Interviewer: Which surface of the target does the binder cover?

Designer: A mostly helical face of an HPt domain-containing protein from Thiothrix lacustris, with hydrophobic side chains bordered by charged ones. The structures are computed, and every change in binding is a prediction rather than a measurement.

Interviewer: The target sequence is: MSNKMFAAMGAVAMQIGEKETIELFQFALPIVIERQHALEQHLRAKEWAEFKQFAHKSIGSVRIYGSERLEVLLRQAHDIDNDGVDLLAYQQELSKEFEAVIDGIREWLAAH

The starting binder, a 75-residue minibinder, is: MKEEILKELEKEIEALKKHIENLNEDNVNDVIAAYPESFKEFRDGPPAEKVLDVLIILKFLYFKARFLYKIIKAA

This is the structural model for those sequences.
């Protein structure tokens, strides 16, 4: 987990309060996990229309967690079916960044 | 001035609370339209697929408005 992501979660707490951040992250955690699962299923099945749509709608909520790399990957979904895309590398990066966000939320919750 | 700001925040807090309590696939697009800057990525797609993500953002906005209310009231 990056120091930038942990700092972004702290900034949320400074904006809305610590108890409220705990409640928000507890609510969001299972949703983020389900988002990763759904996106990876669409990617494996090469369901491009579903993948693009689901990735696009996830961008707005992902910003809360401060993962700039995950946001970039979700925006890149627009071009997932273009020639020359390295799908294995893309999937590996997507999984890595989702896991980093999930672990970051868990670590923040454990520390607060 | 302070009292007027607090009254406007009370109205916004109550509106957000009602949106959170009532959010469903039938009304999610109306909620998105009410907060265009917060939800600009959400204007496309089927309503059912948006509800949980819109709910996360609504909860954030609700908590933020309540936090701001407390700060202004204490000042």
């Amino acid at each position: 987990m990056s120091n930038k992501m942990f700092a972004a979660m702290g900034a949320v707490a400074m904006q809305i309060g610590e108890k409220e951040t705990i409640e928000l992250f507890q609510f969001a955690l299972p949703i983020v996990i389900e988002r990763q699962h759904a996106l990876e299923q669409h990617l494996r099945a090469k369901e491009w229309a579903e993948f693009k749509q689901f990735a696009h709608k996830s961008i707005g909520s992902v910003r809360i967690y401060g993962s700039e790399r995950l946001e970039v990957l979700l925006r890149q979904a627009h071009d997932i079916d273009n020639d020359g895309v390295d799908l294995l590398a893309y999937q590996q990066e997507l999984s890595k960044e989702f896991e980093a966000v999930i672990d970051g939320i868990r670590e923040w919750l454990a520390a607060h | 001035m302070k009292e007027e700001i607090l009254k406007e925040l009370e109205k916004e807090i109550e509106a957000l609370k009602k949106h959170i309590e009532n959010l469903n696939e039938d009304n999610v697009n109306d909620v998105i339209a009410a907060y265009p800057e917060s939800f600009k990525e959400f204007r496309d797609g089927p309503p059912a697929e948006k509800v949980l993500d819109v709910l996360i953002i609504l909860k954030f906005l609700y908590f933020k408005a309540r936090f701001l209310y407390k700060i202004i009231k204490a000042a």

The first trial puts leucine in place of the binder's Phe60, tryptophan in place of Phe63 and isoleucine in place of Lys64, all fourth-helix residues touching the target's Ile16. Is it predicted to stick better?

Designer: No, far worse, with no reliable placement on the target. The original phenylalanines may fit by shape as well as hydrophobicity.

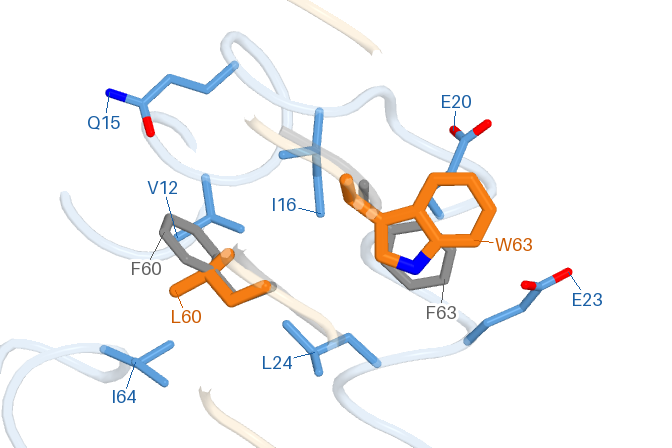
Leucine at 60 and tryptophan at 63 near target Ile16 and Leu24, with old side chains gray, new ones orange and target residues blue. Dashes in these pictures mark polar contacts in a single prediction; the text counts only contacts that most of the models share.

Interviewer: Next, glutamine in place of both Glu49, a loop residue salt-bridged to the target's Lys57, and the binder's Ile57, which rests on target Gly60. Which way does predicted affinity move?

Designer: Downward. Gln49 keeps a backbone hydrogen bond but loses the salt bridge, and Gln57 only grazes target Ile64. Either loss could matter.

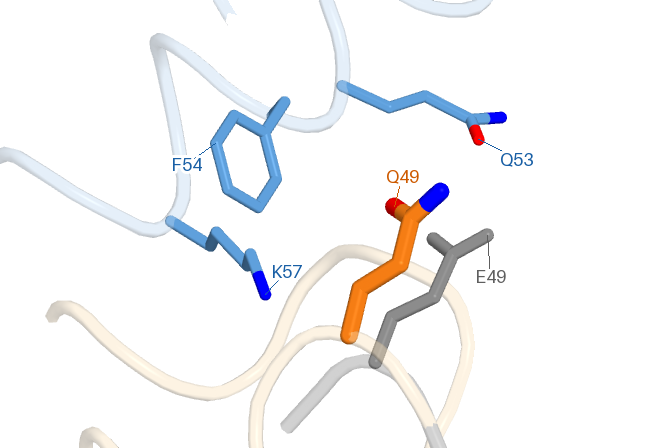
Glutamine at 49 beside target Phe54 and Lys57.

Interviewer: Take isoleucine in place of Lys59, which lies against the target's Phe27, and glutamine in place of Phe60, which meets its Val12, Ile16 and Leu24. Expected to enhance or reduce affinity?

Designer: To reduce it greatly, and no dependable complex emerges. A polar amide probably suits that hydrophobic patch poorly.

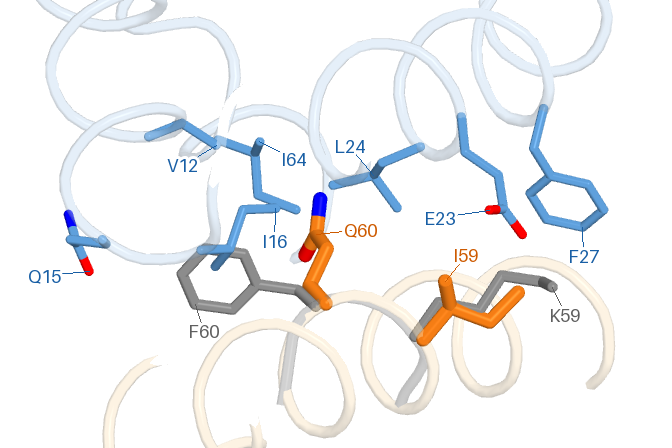
Isoleucine at 59 and glutamine at 60, overlaid on the earlier pose near target Leu24 and Phe27.

Interviewer: Does predicted binding improve with glycine in place of Asp53, which bonds to the target's Arg35 and Ser61, and histidine in place of Phe67, which covers its Gln15 to Gly17?

Designer: Yes, and this becomes the best design so far. Gly53 gives up those bonds, but His67 hydrogen-bonds to the backbone of target Met14 while still touching Gln15 and Ile16. That bond, impossible for phenylalanine's ring, may outweigh the loss.

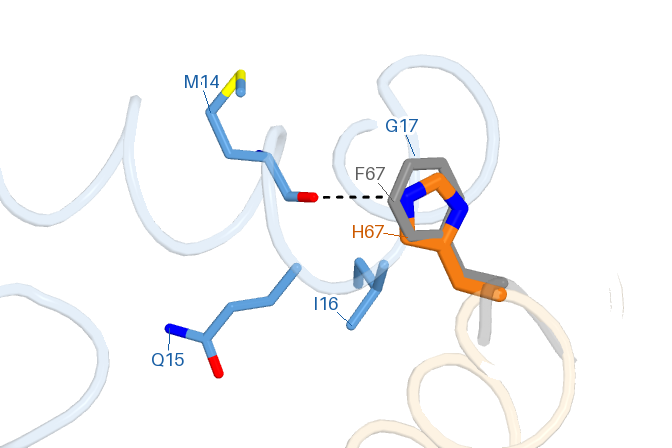
Histidine at 67 beside target Met14, Gln15 and Ile16.

Interviewer: Glu41, in the binder's third helix, forms salt bridges with the target's Arg63 and Arg75. Where does predicted affinity go with glutamine in its place, plus methionine in place of Lys59, against target Phe27?

Designer: Sharply downward, with no trustworthy pose. Removing the charge facing the arginines is a plausible cause, though methionine may contribute.

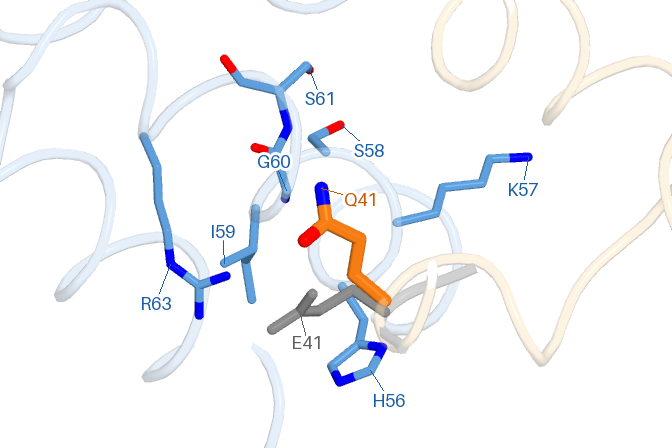
Glutamine at 41, overlaid on the earlier pose near target His56 and Arg63.

Interviewer: Is tryptophan in place of Phe42, which skims the target's Lys57 and Gly60, expected to help or hurt alongside arginine in place of Lys59, beside target Phe27?

Designer: To hurt badly, leaving the binder's position uncertain. Both side chains are larger, so crowding is possible, but there are no contacts to confirm it.

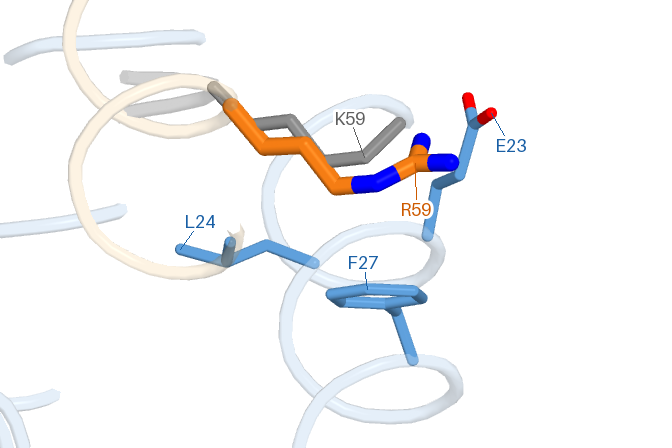
Arginine at 59 near target Glu23 and Phe27.

Interviewer: Now aspartate in place of Gly53, which brushes the target's Arg35, lysine in place of Leu68 and arginine in place of Tyr69, neither in steady contact. Is the binder predicted to hold better?

Designer: Yes, giving a new best design so far. Asp53 regains its salt bridge with target Arg35 and hydrogen bond to Ser61, and should suit a helix better than glycine. The binder's Phe60 also reaches target Ile64. Lys68 and Arg69 make no lasting contact, so their share is unknown.

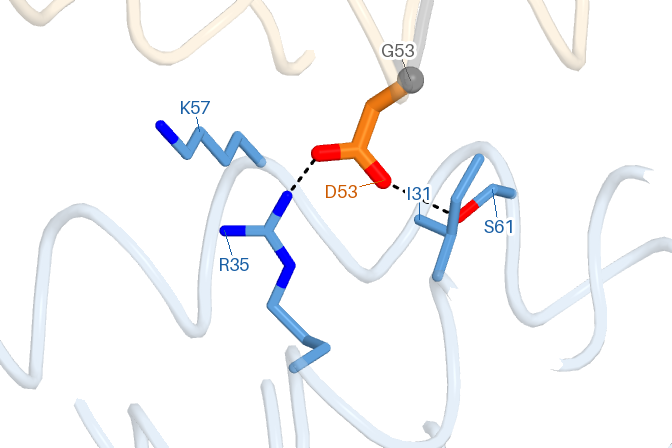
Aspartate at 53 beside target Arg35 and Ser61.

Interviewer: Consider tryptophan in place of Phe42, against the target's Lys57, isoleucine in place of Leu55, against its Phe27, and leucine in place of Phe63, across its Ile16, Glu20 and Glu23. Which way does modelled affinity go?

Designer: Far down. Trp42 adds a hydrogen bond to the backbone of target Lys57, Ile55 keeps Phe27, and Leu63 trades Glu23 for Leu24. But the binder's Ile56 loses Phe27 and its Phe60 loses Ile64, suggesting disturbed hydrophobic packing.

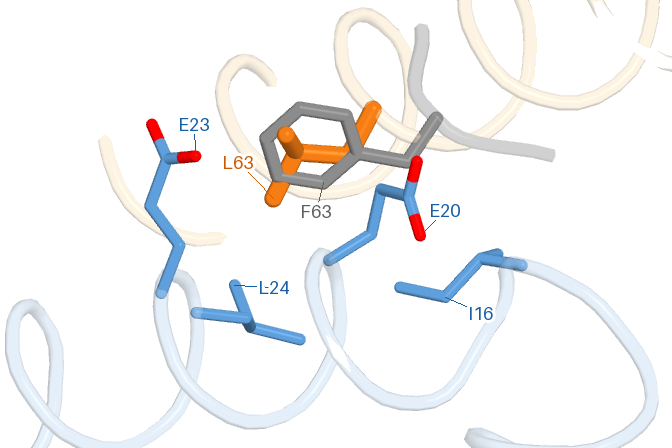
Leucine at 63 among target Ile16, Glu20, Glu23 and Leu24.

Interviewer: Next come isoleucine in place of Leu52, aspartate in place of Ile56 and leucine in place of Ile57. The originals cover the target's Phe27, Ala28, Ile31, Gly60 and Ser61. Expected to be enhancing or reducing?

Designer: Strongly reducing, without a credible docked arrangement. Burying aspartate's charge among hydrophobic residues is the likeliest cost.

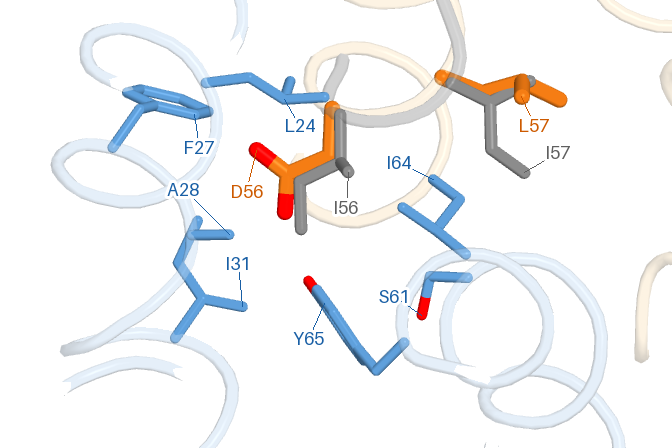
Aspartate at 56 and leucine at 57, overlaid on the earlier pose near target Phe27, Ile31 and Ser61.

Interviewer: Is binding predicted to tighten with glutamate in place of Lys59, on the target's Phe27, and arginine in place of Phe63, over its Ile16, Glu20 and Glu23?

Designer: No, it weakens greatly. Glu59 keeps Phe27 and Arg63 gains a salt bridge with target Glu23, yet the binder's Leu52, Ile56 and Ile57 each lose contact with a neighbor on the target. The new bridge apparently cannot compensate.

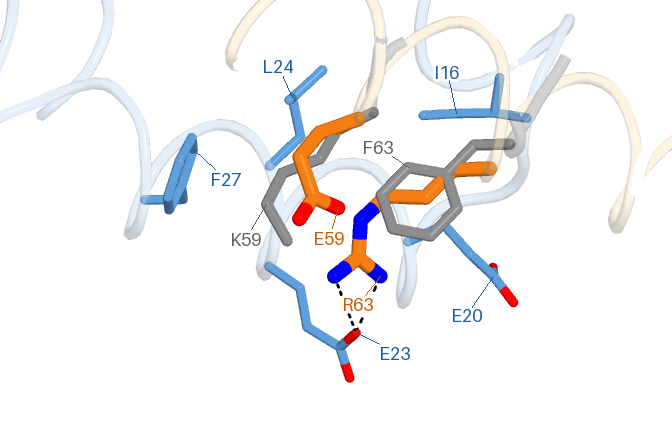
Glutamate at 59 and arginine at 63 near target Glu23 and Phe27.

Interviewer: Where does predicted affinity head with alanine in place of Ser38, which has no steady contact, and phenylalanine in place of His67, bonded to the target's Met14 backbone?

Designer: Downward. Phe67 covers target Gln15 to Gly17 but lacks the hydrogen bond. That supports histidine here, although alanine's effect is not separated.

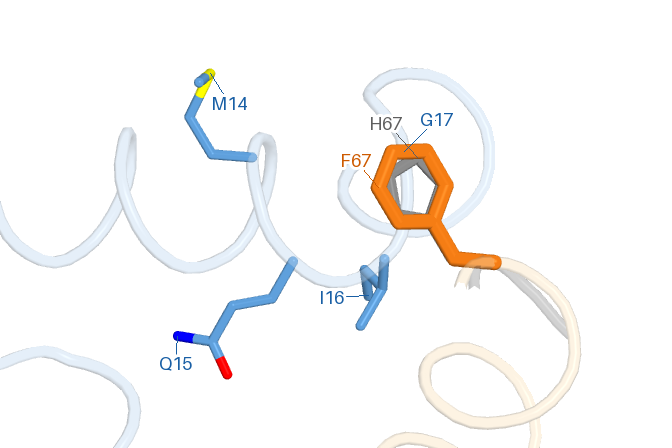
Phenylalanine at 67 beside target Met14 to Gly17.

Interviewer: And methionine in place of Leu55, on the target's Phe27, with isoleucine in place of that same His67? Expected to strengthen or weaken binding?

Designer: To weaken it greatly. Met55 keeps Phe27, but Ile67 touches only target Ile16. Hydrophobicity alone seems insufficient at 67.

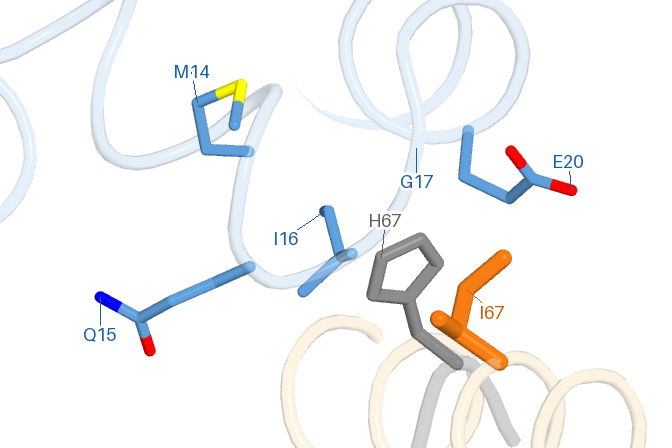
Isoleucine at 67 near target Met14, Gln15 and Ile16.

Interviewer: Does valine in place of Ile57, over the target's Gly60 and Ser61, with glutamine in place of Phe60, on its hydrophobic patch, improve predicted binding?

Designer: No, it is much worse. Val57 scarcely reaches Gly60, and Gln60 keeps target Leu24 and Ile64 but loses Val12 and Ile16. Both probably leave space unfilled.

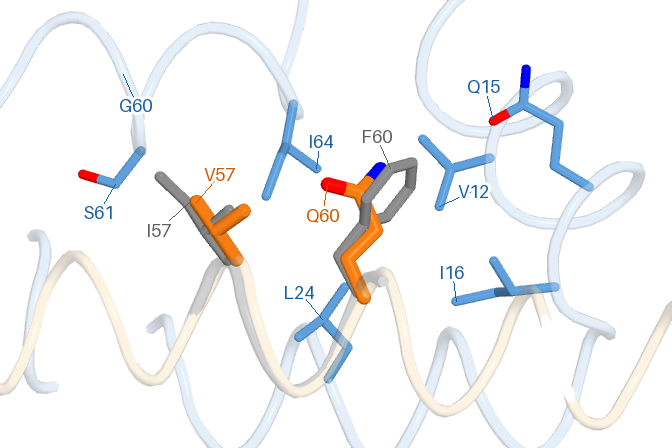
Valine at 57 and glutamine at 60 near target Ile16, Leu24 and Gly60.

Interviewer: Which direction is predicted for tyrosine in place of Ile57, again over the target's Gly60 and Ser61, and glutamine in place of His67, its Met14 partner?

Designer: Downward. Tyr57 shifts to target Ile64, perhaps too bulky for the old spot. Gln67 touches Gln15 and Ile16 but misses the backbone bond, so polarity alone seems insufficient too.

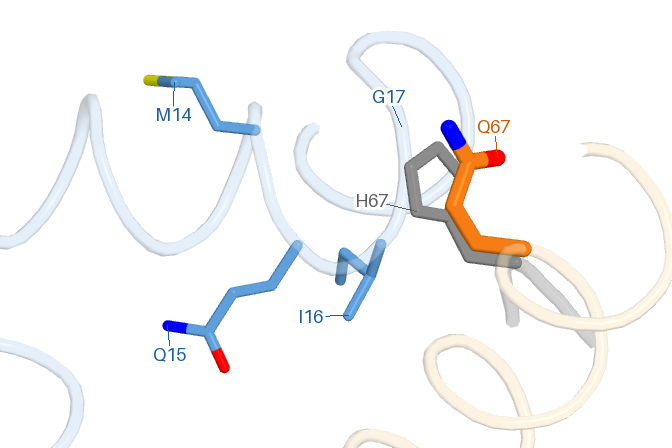
Glutamine at 67 beside target Met14, Gln15 and Ile16.

Interviewer: What is expected of threonine in place of that Ile57 and arginine in place of Phe63, which spans the target's Ile16, Glu20 and Glu23?

Designer: A large reduction, with no settled binding mode. Both changes put polar groups where hydrophobic ones sat, probably weakening the packing.

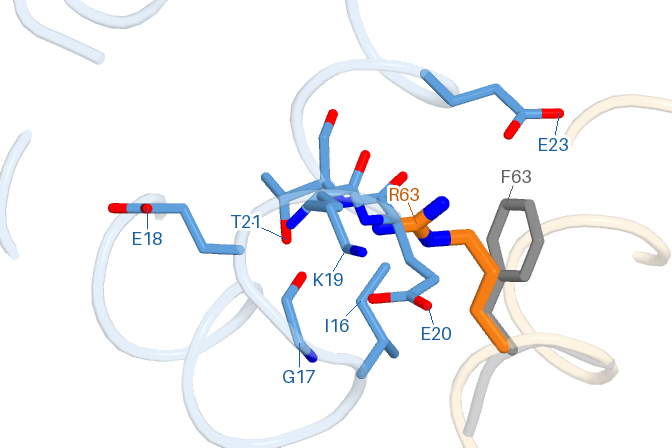
Arginine at 63, overlaid on the earlier pose near target Ile16, Glu20 and Glu23.

Interviewer: Is the binder predicted to stick better with glutamine in place of Glu41, paired with the target's arginines, and tyrosine in place of Lys64, which grazes its Gln15 and Ile16?

Designer: No, worse. Tyr64 settles against those residues, but Gln41 retains only the backbone hydrogen bond to target His56. The missing salt bridges probably outweigh the added packing.

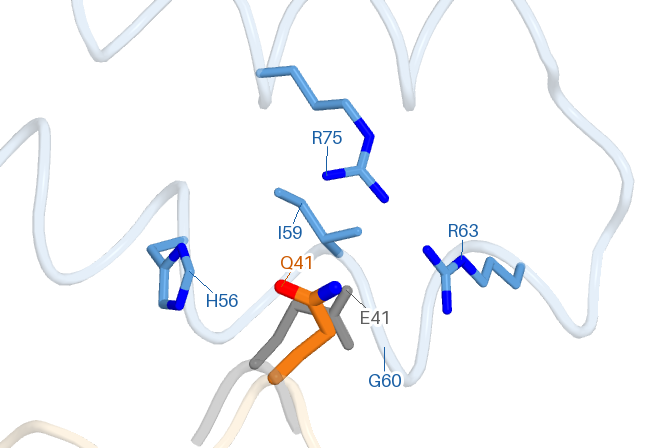
Glutamine at 41 near target His56, Arg63 and Arg75.

Interviewer: How does predicted affinity move with aspartate in place of Leu52, against the target's Ile31, and lysine in place of Ile71, which has no steady contact?

Designer: Upward, and both changes are kept. Asp52 still touches Ile31, and Lys71 just brushes target Met14. In the binder's loop, Pro46 gains contact with target Gln53 and a backbone hydrogen bond to Lys57, while Glu49 loses its salt bridge. These contacts do not clearly explain the gain.

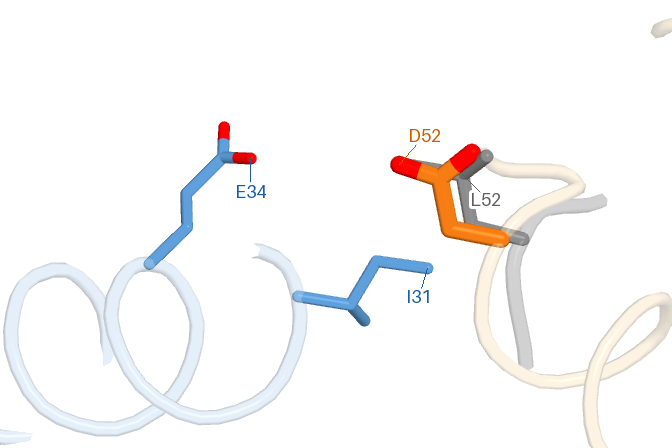
Aspartate at 52 near target Ile31 and Glu34.

Interviewer: Which design is best overall?

Designer: That one, carrying Asp52, His67, Lys68, Arg69 and Lys71. It is predicted to bind far better than the start, with a confidently modelled interface. Its sequence is: MKEEILKELEKEIEALKKHIENLNEDNVNDVIAAYPESFKEFRDGPPAEKVDDVLIILKFLYFKARHKRKKIKAA

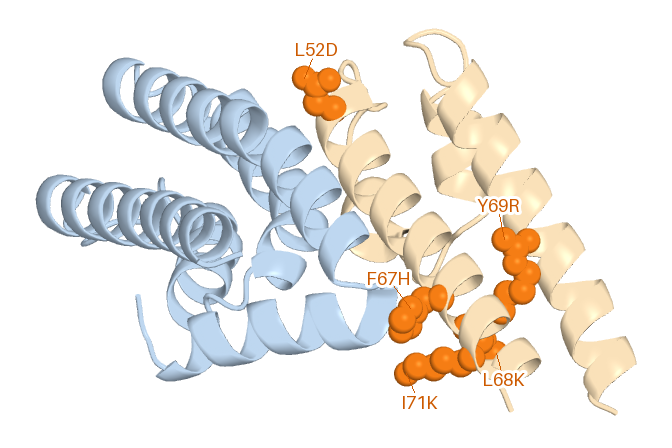
The final complex, target pale blue and binder pale orange, with side chains that differ from the start as orange spheres.

Interviewer: What does this target want from a binder?

Designer: The predictions favor a hydrophobic center on the binder's fourth helix: Leu55 and Ile56 against the target's Phe27, Ile57 over its Gly60 and Ser61, and Phe60 and Phe63 around its Ile16. Around that, they favor acidic side chains at binder positions 41 and 53, facing target arginines, and histidine at 67, reaching the target's Met14 backbone. Every trial replacing the binder's Lys59 fares far worse, so it is worth keeping.

Binder positions 52, 68, 69 and 71 accept charge. The predictions argue against making the center polar, resizing its side chains or neutralizing Glu41. Since every trial combines changes, these preferences for individual positions remain inferences.